User: How can an antibody grip a helical surface where acidic, basic and greasy side chains sit close together? The target is a Gordonia endonuclease, possibly one domain of it.

Target: MAPSLFDNVIKWIRAGYPEGIPASDYPPLLALLTPLLSESEITDVVLGLALEHGTDTPATPERIRDAIHAVTEQSPSEDAIRQVSARLAAAGWPLTDHVKVSE

Starting Fv: VH: EVQLVESGGGLVQPGGSLRLSCAASGFTFRLSYMNWVRQAPGKGLEWVGQIKIKAGDYTTHYAESVKGRFTISRDDSKNSLYLQMNSLKTEDTAVYYCARVTRFKSSSIDYWGQGTTVTVSS VL: DIVMTQTPLSLSVTPGQPASISCKSSQSLVDSVGTTDLNWVLQKPGQSPQRLIYEVSNRDSGVPDRFSGSGSGTDFTLKISRVEAEDVGVYYCMQDKLDITFGQGTKLEIK

Backbone model:
């Protein structure tokens, strides 16, 4: 009955990105999700959102996990993380307690 | 190409048991919350219960009218949803629908099967 | 346990005329992330239910634009701007904020 963190994360991402997530926002979004969700949960979020929004969906969960790993090895700028965090916060997501951002 | 096909309905006596199945195809079943909804003859729709996905620890929720008597389960490897009905009552007579929630575009039921009929009669 | 109350329970409409169905919930349908969890479902004669509208006002793919949903909090309305013969059936409002409950249904007929 009570929504899980996984359910709330999905709803907040949809509210912040009603047209879909631009490619440039995936690395900072993944940085915000990593402390909150397991790798398998993040894979399911990315796969589910990709299936709803695009024709360029990776073919398998394994390829999605590999793509997430490659993206999360990037170091998105603090500005990019802050901008995505602000967009999600405007949609109602209280991310400040869940993200390590060095200031 | 989304399909949900319910089966296992039939005639059963009060106090009896019955197990319904729902075979899913045309979508990623393991990412969908699944529901059972029933409709008594000449009556409206009544939600029976829901089962979440692996990310939600497969938790289940039930309407008060069936809690303790009905059990929802799923097998993601077989793309199948199940409803175990025990201690059946005449008021459980209905068409039972399997229904999905995709969650990534909307949070509500967006597709319904054809239904299977359960008749509980002495 | 959220009670959903529909009015009217039966509606007979001349083709081409508008129709309006009201749904009231026993408590607010605004969830913890600010989404209003109210949906409209149609069951045509002899068919399974099908969703028409989700989150108050979003039409599903393939649903004609003569269907519109509105409302907030506890009071919701489904409108059909010009009723057609294919619109015959029973319309349910459905909340999915706290488990799932349906209204009693509104039977739409053509006169």
């Amino acid at each position: 009955m009570a929504p899980s963190l996984f359910d709330n994360v999905i709803k907040w991402i949809r509210a912040g990105y009603p047209e879909g997530i631009p490619a440039s926002d995936y690395p900072p979004l993944l940085a915000l999700l990593t402390p909150l969700l397991s790798e398998s949960e993040i894979t399911d979020v990315v796969l589910g959102l990709a299936l709803e929004h695009g024709t360029d969906t990776p073919a398998t969960p394994e390829r999605i996990r590999d793509a997430i790993h490659a993206v999360t090895e990037q170091s998105p700028s603090e500005d990019a993380i802050r901008q995505v965090s602000a967009r999600l916060a405007a949609a109602g997501w209280p991310l400040t307690d869940h993200v390590k951002v060095s200031e | 190409e989304v399909q949900l096909v319910e089966s296992g309905g039939g005639l059963v006596q009060p106090g009896g048991s019955l197990r319904l199945s729902c075979a899913a195809s045309g979508f990623t079943f393991r990412l969908s919350y699944m529901n059972w909804v029933r409709q008594a003859p000449g009556k409206g729709l009544e939600w029976v219960g829901q089962i979440k996905i692996k990310a939600g620890d497969y938790t289940t929720h039930y309407a008060e009218s069936v809690k303790g008597r009905f059990t929802i389960s799923r097998d993601d490897s077989k793309n199948s949803l199940y409803l175990q009905m025990n201690s059946l009552k005449t008021e459980d007579t209905a068409v039972y629908y399997c229904a999905r929630v995709t969650r990534f575009k909307s949070s509500s039921i967006d597709y319904w099967g054809q239904g299977t009929t359960v008749t509980v009669s002495s | 346990d959220i009670v959903m109350t529909q009015t009217p329970l039966s509606l007979s409409v001349t083709p081409g005329q508008p129709a309006s169905i009201s749904c009231k919930s026993s408590q607010s349908l605004v969830d913890s992330v600010g989404t209003t969890d109210l949906n409209w479902v149609l069951q045509k004669p002899g068919q399974s239910p099908q969703r028409l509208i989700y989150e108050v006002s979003n039409r599903d793919s393939g649903v004609p634009d003569r269907f519109s949903g509105s409302g907030s909090g506890t009071d919701f309305t489904l409108k059909i701007s010009r009723v057609e013969a294919e619109d015959v059936g029973v319309y349910y409002c459905m909340q999915d904020k706290l488990d799932i409950t349906f209204g009693q249904g509104t039977k739409l007929e053509i006169k």

Advisor: It has to cover the nonpolar patches while finding partners for the charges it buries. All structures and binding effects here are computed from models, not measured. H: and L: mark the antibody's heavy and light chains, target residues have no prefix, and numbering is sequential along each chain. Each step is compared with the working design, the best so far.

User: Would H:I53Y with H:S106E bind better or worse than the start?

Advisor: Worse, as predicted, so the start stays. H:I53 in CDR-H2 rests against F6, and H:S106 in CDR-H3 grazes R14. The variant has no reliable pose to show which change hurts.

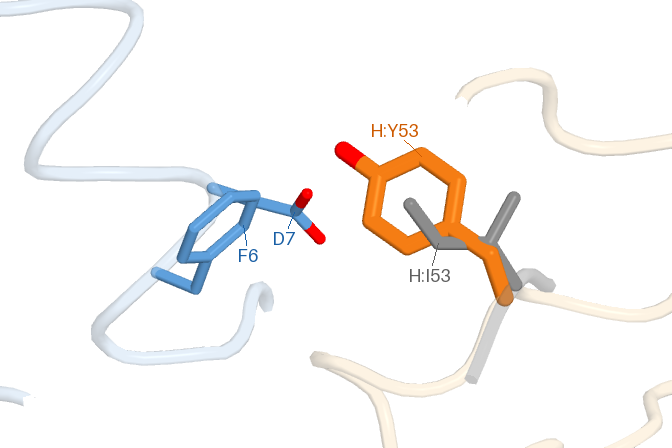
H:I53Y near F6 and D7, with the old side chain gray, the new one orange and target residues blue. Each close-up shows one of several predicted models, with close polar atoms joined by dashes; a bond that most other predictions lack is treated as absent in the text.

User: Does H:S106E with L:D31N strengthen, weaken or preserve binding?

Advisor: Weakens it greatly, by this estimate. L:D31 in CDR-L1 forms a salt bridge with K11, which neutral asparagine cannot keep. That may matter, but the new pose is uncertain and H:S106E could also contribute.

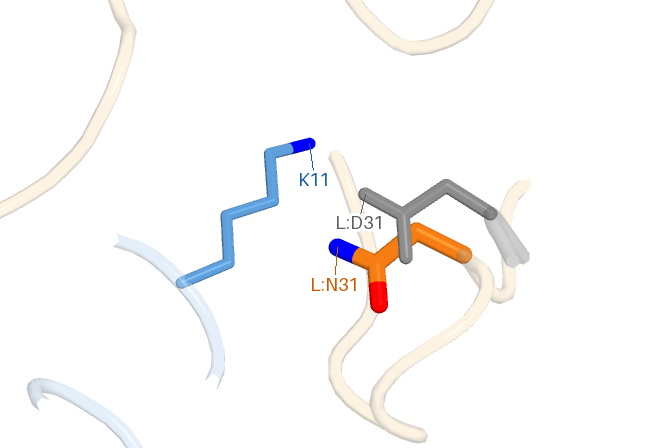
L:D31N beside K11.

User: What would you expect from L:S32A with L:V33I?

Advisor: Probably weaker binding. L:S32 brushes P3 and N8, while L:V33 nestles against N8, K11 and W12. Isoleucine may crowd that spot, though no dependable pose confirms it.

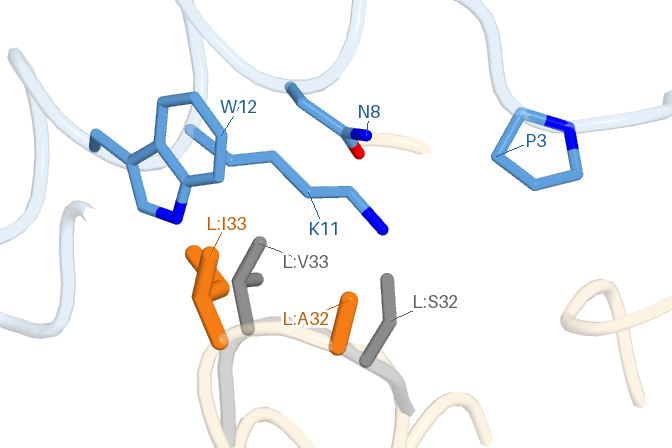
L:V33I and L:S32A with P3, N8, K11 and W12.

User: Up, down or flat for H:K52R with H:A55S?

Advisor: Up, in the prediction, and both enter the working design. Arginine keeps lysine's salt bridge to D7. Where alanine touches F6, serine lies against S40 and E41 and hydrogen-bonds to D44. L:D99 also gains a hydrogen bond to the M1 backbone. A hydroxyl plausibly suits the acidic helix, but the two changes share the credit.

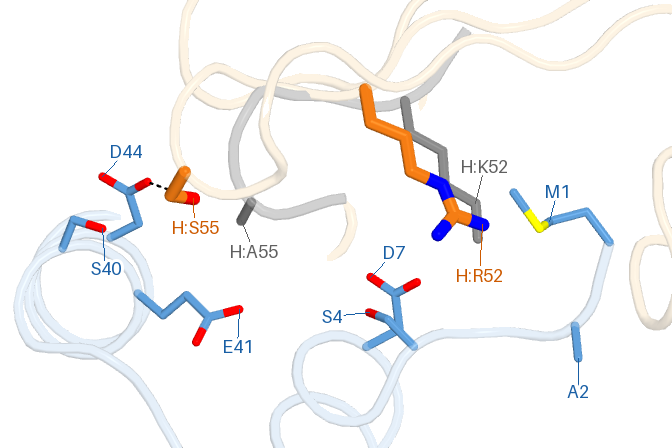
H:A55S and H:K52R with target residues including D7, S40, E41 and D44.

User: Would L:D37R bind better or worse than that design?

Advisor: Far worse, by prediction. L:D37 in CDR-L1 pairs with K11. The variant cannot be placed with confidence, but reversing the charge likely turns attraction into repulsion.

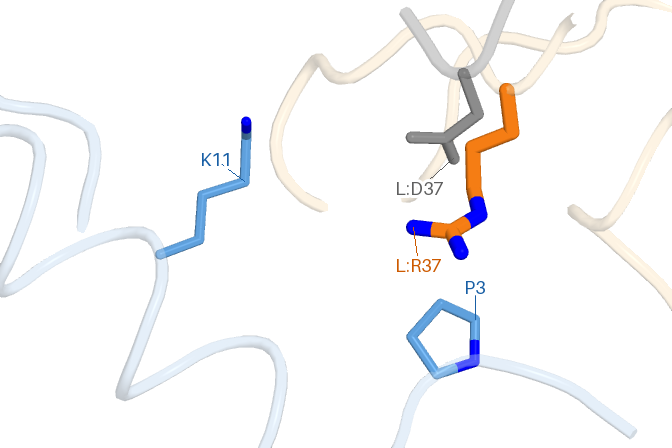
L:D37R with P3 and K11.

User: What is your estimate for H:F104Y with L:S32L?

Advisor: Binding weakens, by this estimate. H:F104 in CDR-H3 sits among I10, D44, V45, G48 and L49, and L:S32 now hydrogen-bonds to N8. Leucine's side chain cannot make that bond, and tyrosine adds polarity to a largely nonpolar contact. Without a trustworthy pose, the cause stays open.

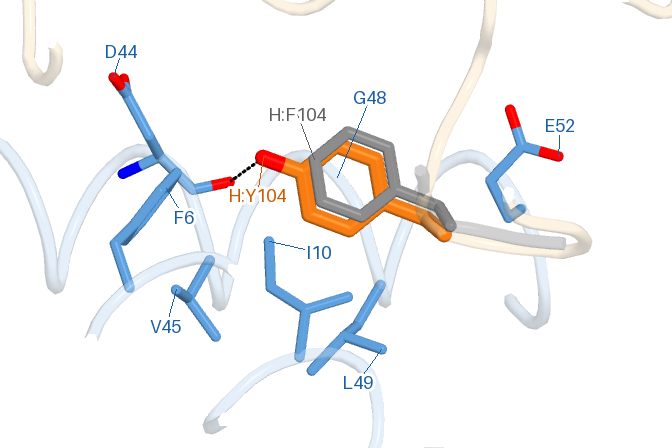
H:F104Y amid target residues including I10, D44, V45, G48 and L49.

User: What should H:G56N do, if anything?

Advisor: Probably strengthen binding greatly, so it is carried forward. Glycine at this CDR-H2 position has no steady contact, whereas asparagine leans on F6, and H:I53 gains contact with D44. The side chain seems to add coverage of the aromatic ring and may help seat the loop.

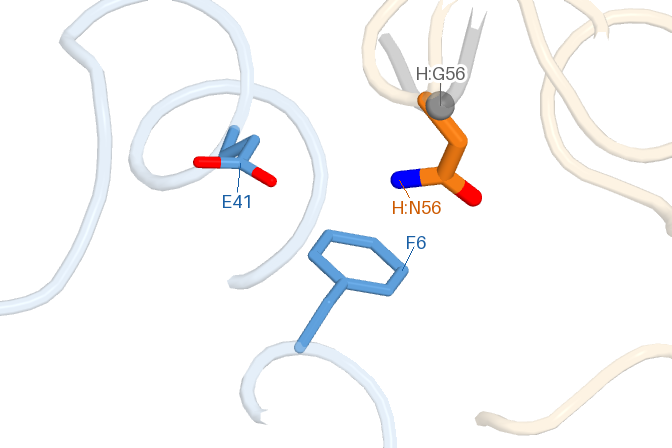
H:G56N with F6 and E41.

User: Up, down or flat for H:F104G with L:V33L?

Advisor: Sharply down, as computed, with no settled pose. Glycine removes the ring spanning I10 and the helix from D44 to E52, probably leaving a hole. Leucine may also fit poorly where valine meets N8, K11 and W12.

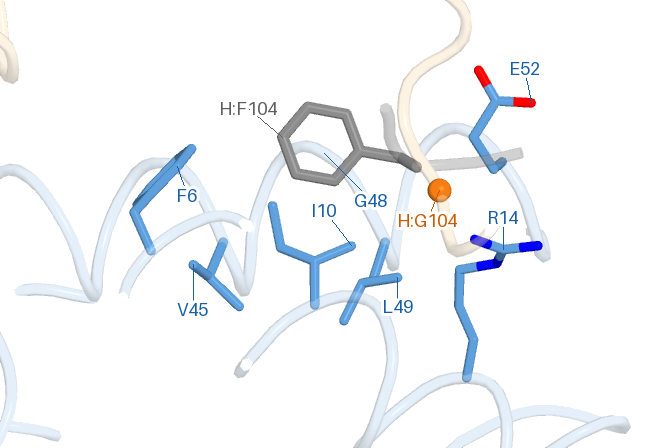
H:F104G laid onto the working design's pose, with target residues including I10, V45, G48 and L49.

User: Is H:S55V with L:D37E better or worse?

Advisor: Far worse, the models predict. Valine touches F6 and E41 but lacks serine's hydrogen bond to D44. Glutamate keeps the K11 salt bridge, yet H:R52 loses its bridge to D7 as new backbone bonds form at M1 and A2. Together the changes appear to shift the interface unfavorably.

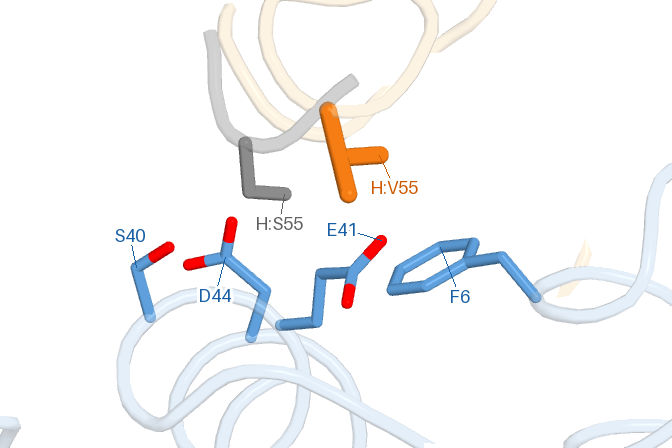
H:S55V with F6, S40, E41 and D44.

User: Does L:V33Y strengthen, weaken or preserve binding?

Advisor: Weakens it severely, by this estimate. Tyrosine retains N8 and W12 but trades valine's K11 contact for P3. Its ring is probably too large to sit where valine does.

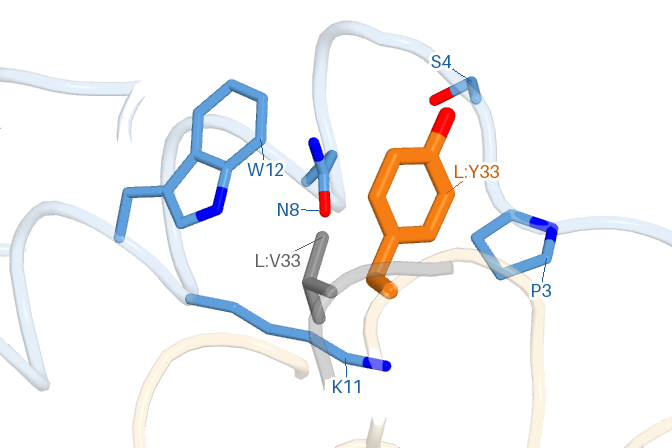
L:V33Y with P3, S4, N8, K11 and W12.

User: What do you expect of H:R103I with L:L98F?

Advisor: Probably stronger binding, and the working design takes both. H:R103 forms a salt bridge with D7 but lies near the like charge of K11; isoleucine instead rests on I10. In CDR-L3, phenylalanine meets A2, where leucine only skims M1. Hydrogen bonds also appear from H:S107 to R14 and L:S32 to N8. Less repulsion and better packing may both help, though neither change is tested alone.

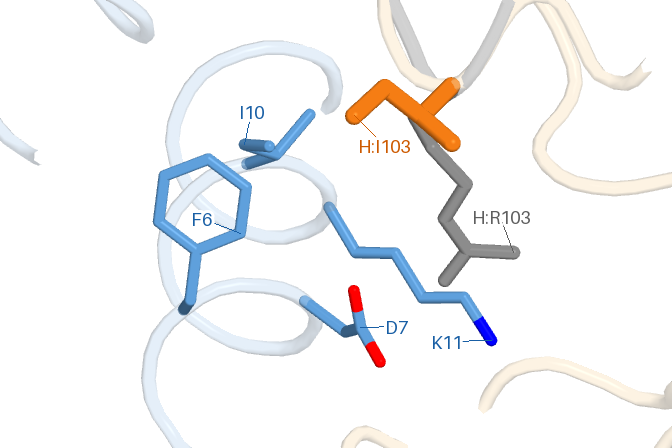
H:R103I with F6, D7, I10 and K11.

User: Up, down or flat for H:F104Y with H:K105S?

Advisor: Flat, in the prediction, so neither is kept. Tyrosine holds I10, G48 and L49, loses V45 and hydrogen-bonds to the D44 backbone. Serine preserves lysine's E52 contact and backbone hydrogen bond to R14, suggesting that the positive charge is dispensable.

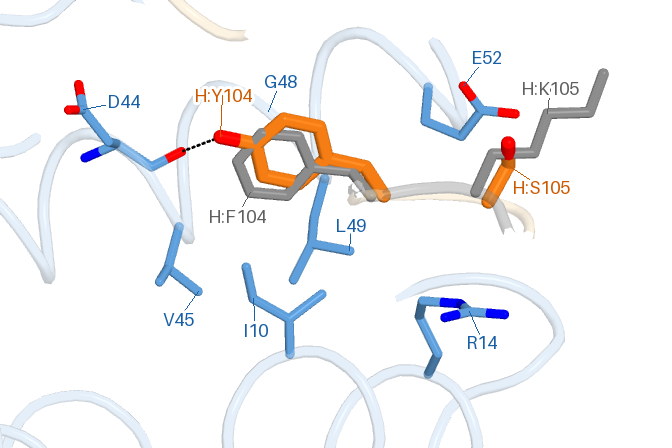
H:F104Y and H:K105S with target residues including I10, R14, D44 and E52.

User: Would H:I53A with H:S107T do better or worse?

Advisor: Much worse, as modelled. Alanine gives up isoleucine's contacts with F6 and D44, and neighboring H:N56 slips off F6. Threonine touches K11 in place of serine's hydrogen bond to R14. Either loss could be costly.

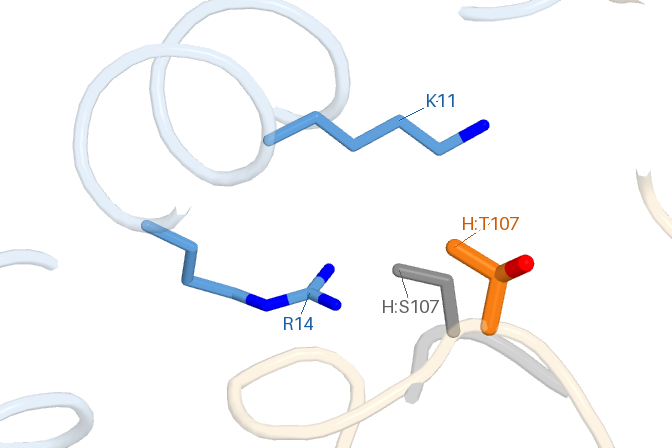
H:S107T with K11 and R14.

User: What is your estimate for L:F98D?

Advisor: Binding is preserved, by this estimate, and L:F98 stays. Aspartate exchanges the ring's A2 contact for contact with M1 and a hydrogen bond to its backbone, while H:Q50 loses M1. The target's terminus seems to accept quite different partners.

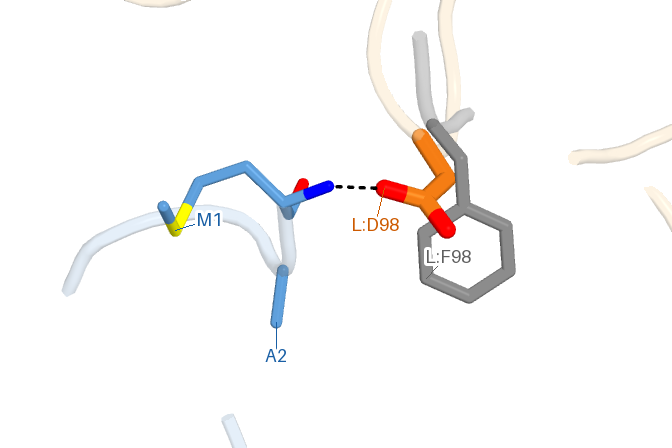
L:F98D with M1 and A2.

User: What would H:K105R do to binding?

Advisor: Probably nothing, so lysine remains. Arginine keeps the backbone bond to R14 and the E52 contact, and adds a salt bridge with E52. The cost of stripping water from those charges may cancel the gain.

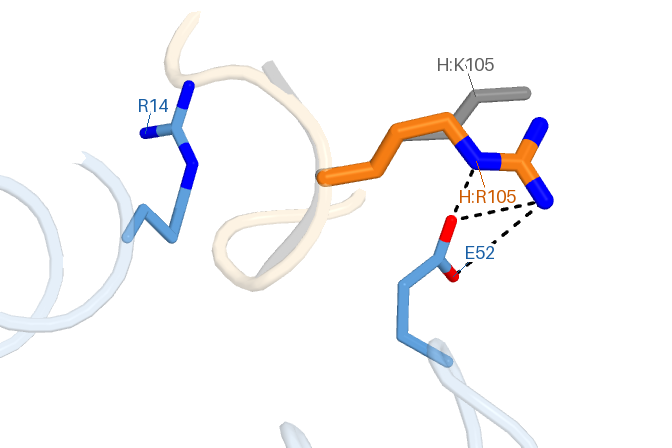
H:K105R with R14 and E52.

User: Up, down or flat for H:Y33N with H:K105D?

Advisor: Down, as computed. H:Y33 in CDR-H1 lies against D7 and hydrogen-bonds to it, while asparagine makes no lasting contact. Aspartate loses lysine's hold on R14 and E52, perhaps repelled by the latter, and H:S107 also releases R14. The effects cannot be separated.

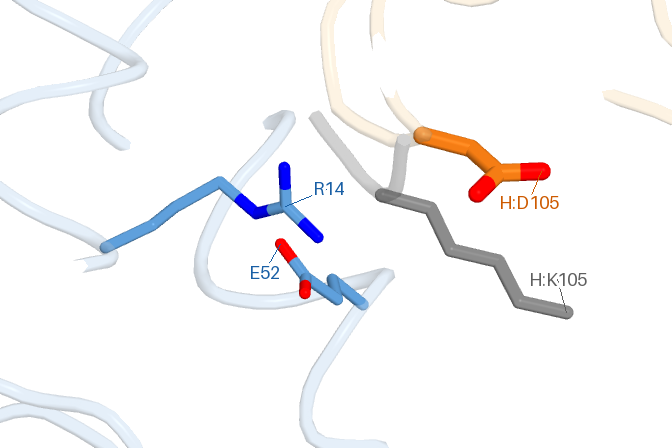
H:K105D with R14 and E52.

User: Is H:R52K with H:N56D better or worse?

Advisor: Far worse, by prediction. Lysine still bridges to D7. Aspartate keeps asparagine's F6 contact and bonds to S4, but brings a negative charge close to D7. Repulsion is a plausible cause, although losing arginine may contribute.

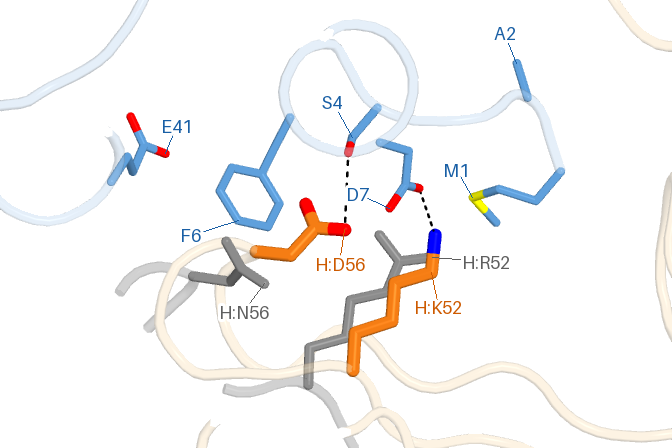
H:N56D and H:R52K with target residues including S4, F6 and D7.

User: Does H:S55L with H:S106G strengthen, weaken or preserve binding?

Advisor: Weakens it greatly, by this estimate. Leucine puts greasy bulk where serine meets S40 and E41 and bonds to D44. Glycine may loosen CDR-H3 where H:S106 brushes R14. Both explanations are tentative, since the pose is unresolved.

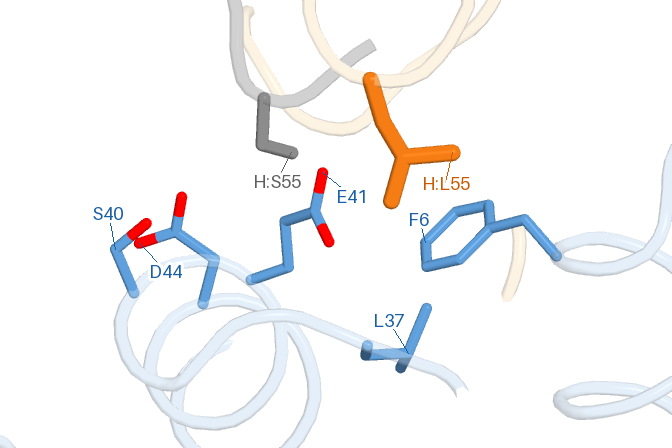
H:S55L with F6, L37, S40, E41 and D44.

User: Which design ranks highest, and what does this target want?

Advisor: The working design carrying H:K52R, H:A55S, H:G56N, H:R103I and L:L98F. It is predicted to bind far better than the start, with a confidently modelled interface.

Final Fv: VH: EVQLVESGGGLVQPGGSLRLSCAASGFTFRLSYMNWVRQAPGKGLEWVGQIRIKSNDYTTHYAESVKGRFTISRDDSKNSLYLQMNSLKTEDTAVYYCARVTIFKSSSIDYWGQGTTVTVSS VL: DIVMTQTPLSLSVTPGQPASISCKSSQSLVDSVGTTDLNWVLQKPGQSPQRLIYEVSNRDSGVPDRFSGSGSGTDFTLKISRVEAEDVGVYYCMQDKFDITFGQGTKLEIK

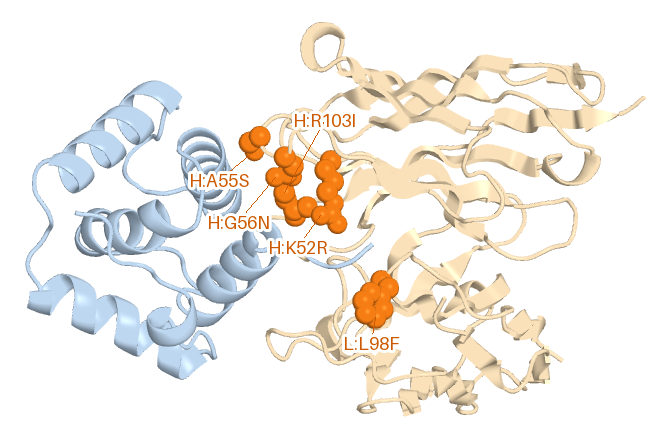
The whole final complex, with the target pale blue, the binder pale orange and side chains that differ from the start as orange spheres.

The predictions favor an aromatic ring at H:104, between I10 and the helix bearing V45, G48 and L49, with isoleucine beside it at H:103. Around F6 and D44, they favor hydrophobic H:I53, a small hydroxyl at H:55 and a neutral amide at H:56. The target's charges find partners: H:R52 and H:Y33 for D7, H:R30 for D44, L:D31 and L:D37 for K11, and L:E55 and H:S107 for R14. Compact valine suits L:33, while L:98 and H:105 allow some variety.

They disfavor a large ring at L:33 and a positive charge at L:37. On the less direct evidence of paired changes, they also argue against hydrophobic residues at H:55, acids at H:56, H:105 or H:106, and trimming away the side chains of H:I53 or H:F104.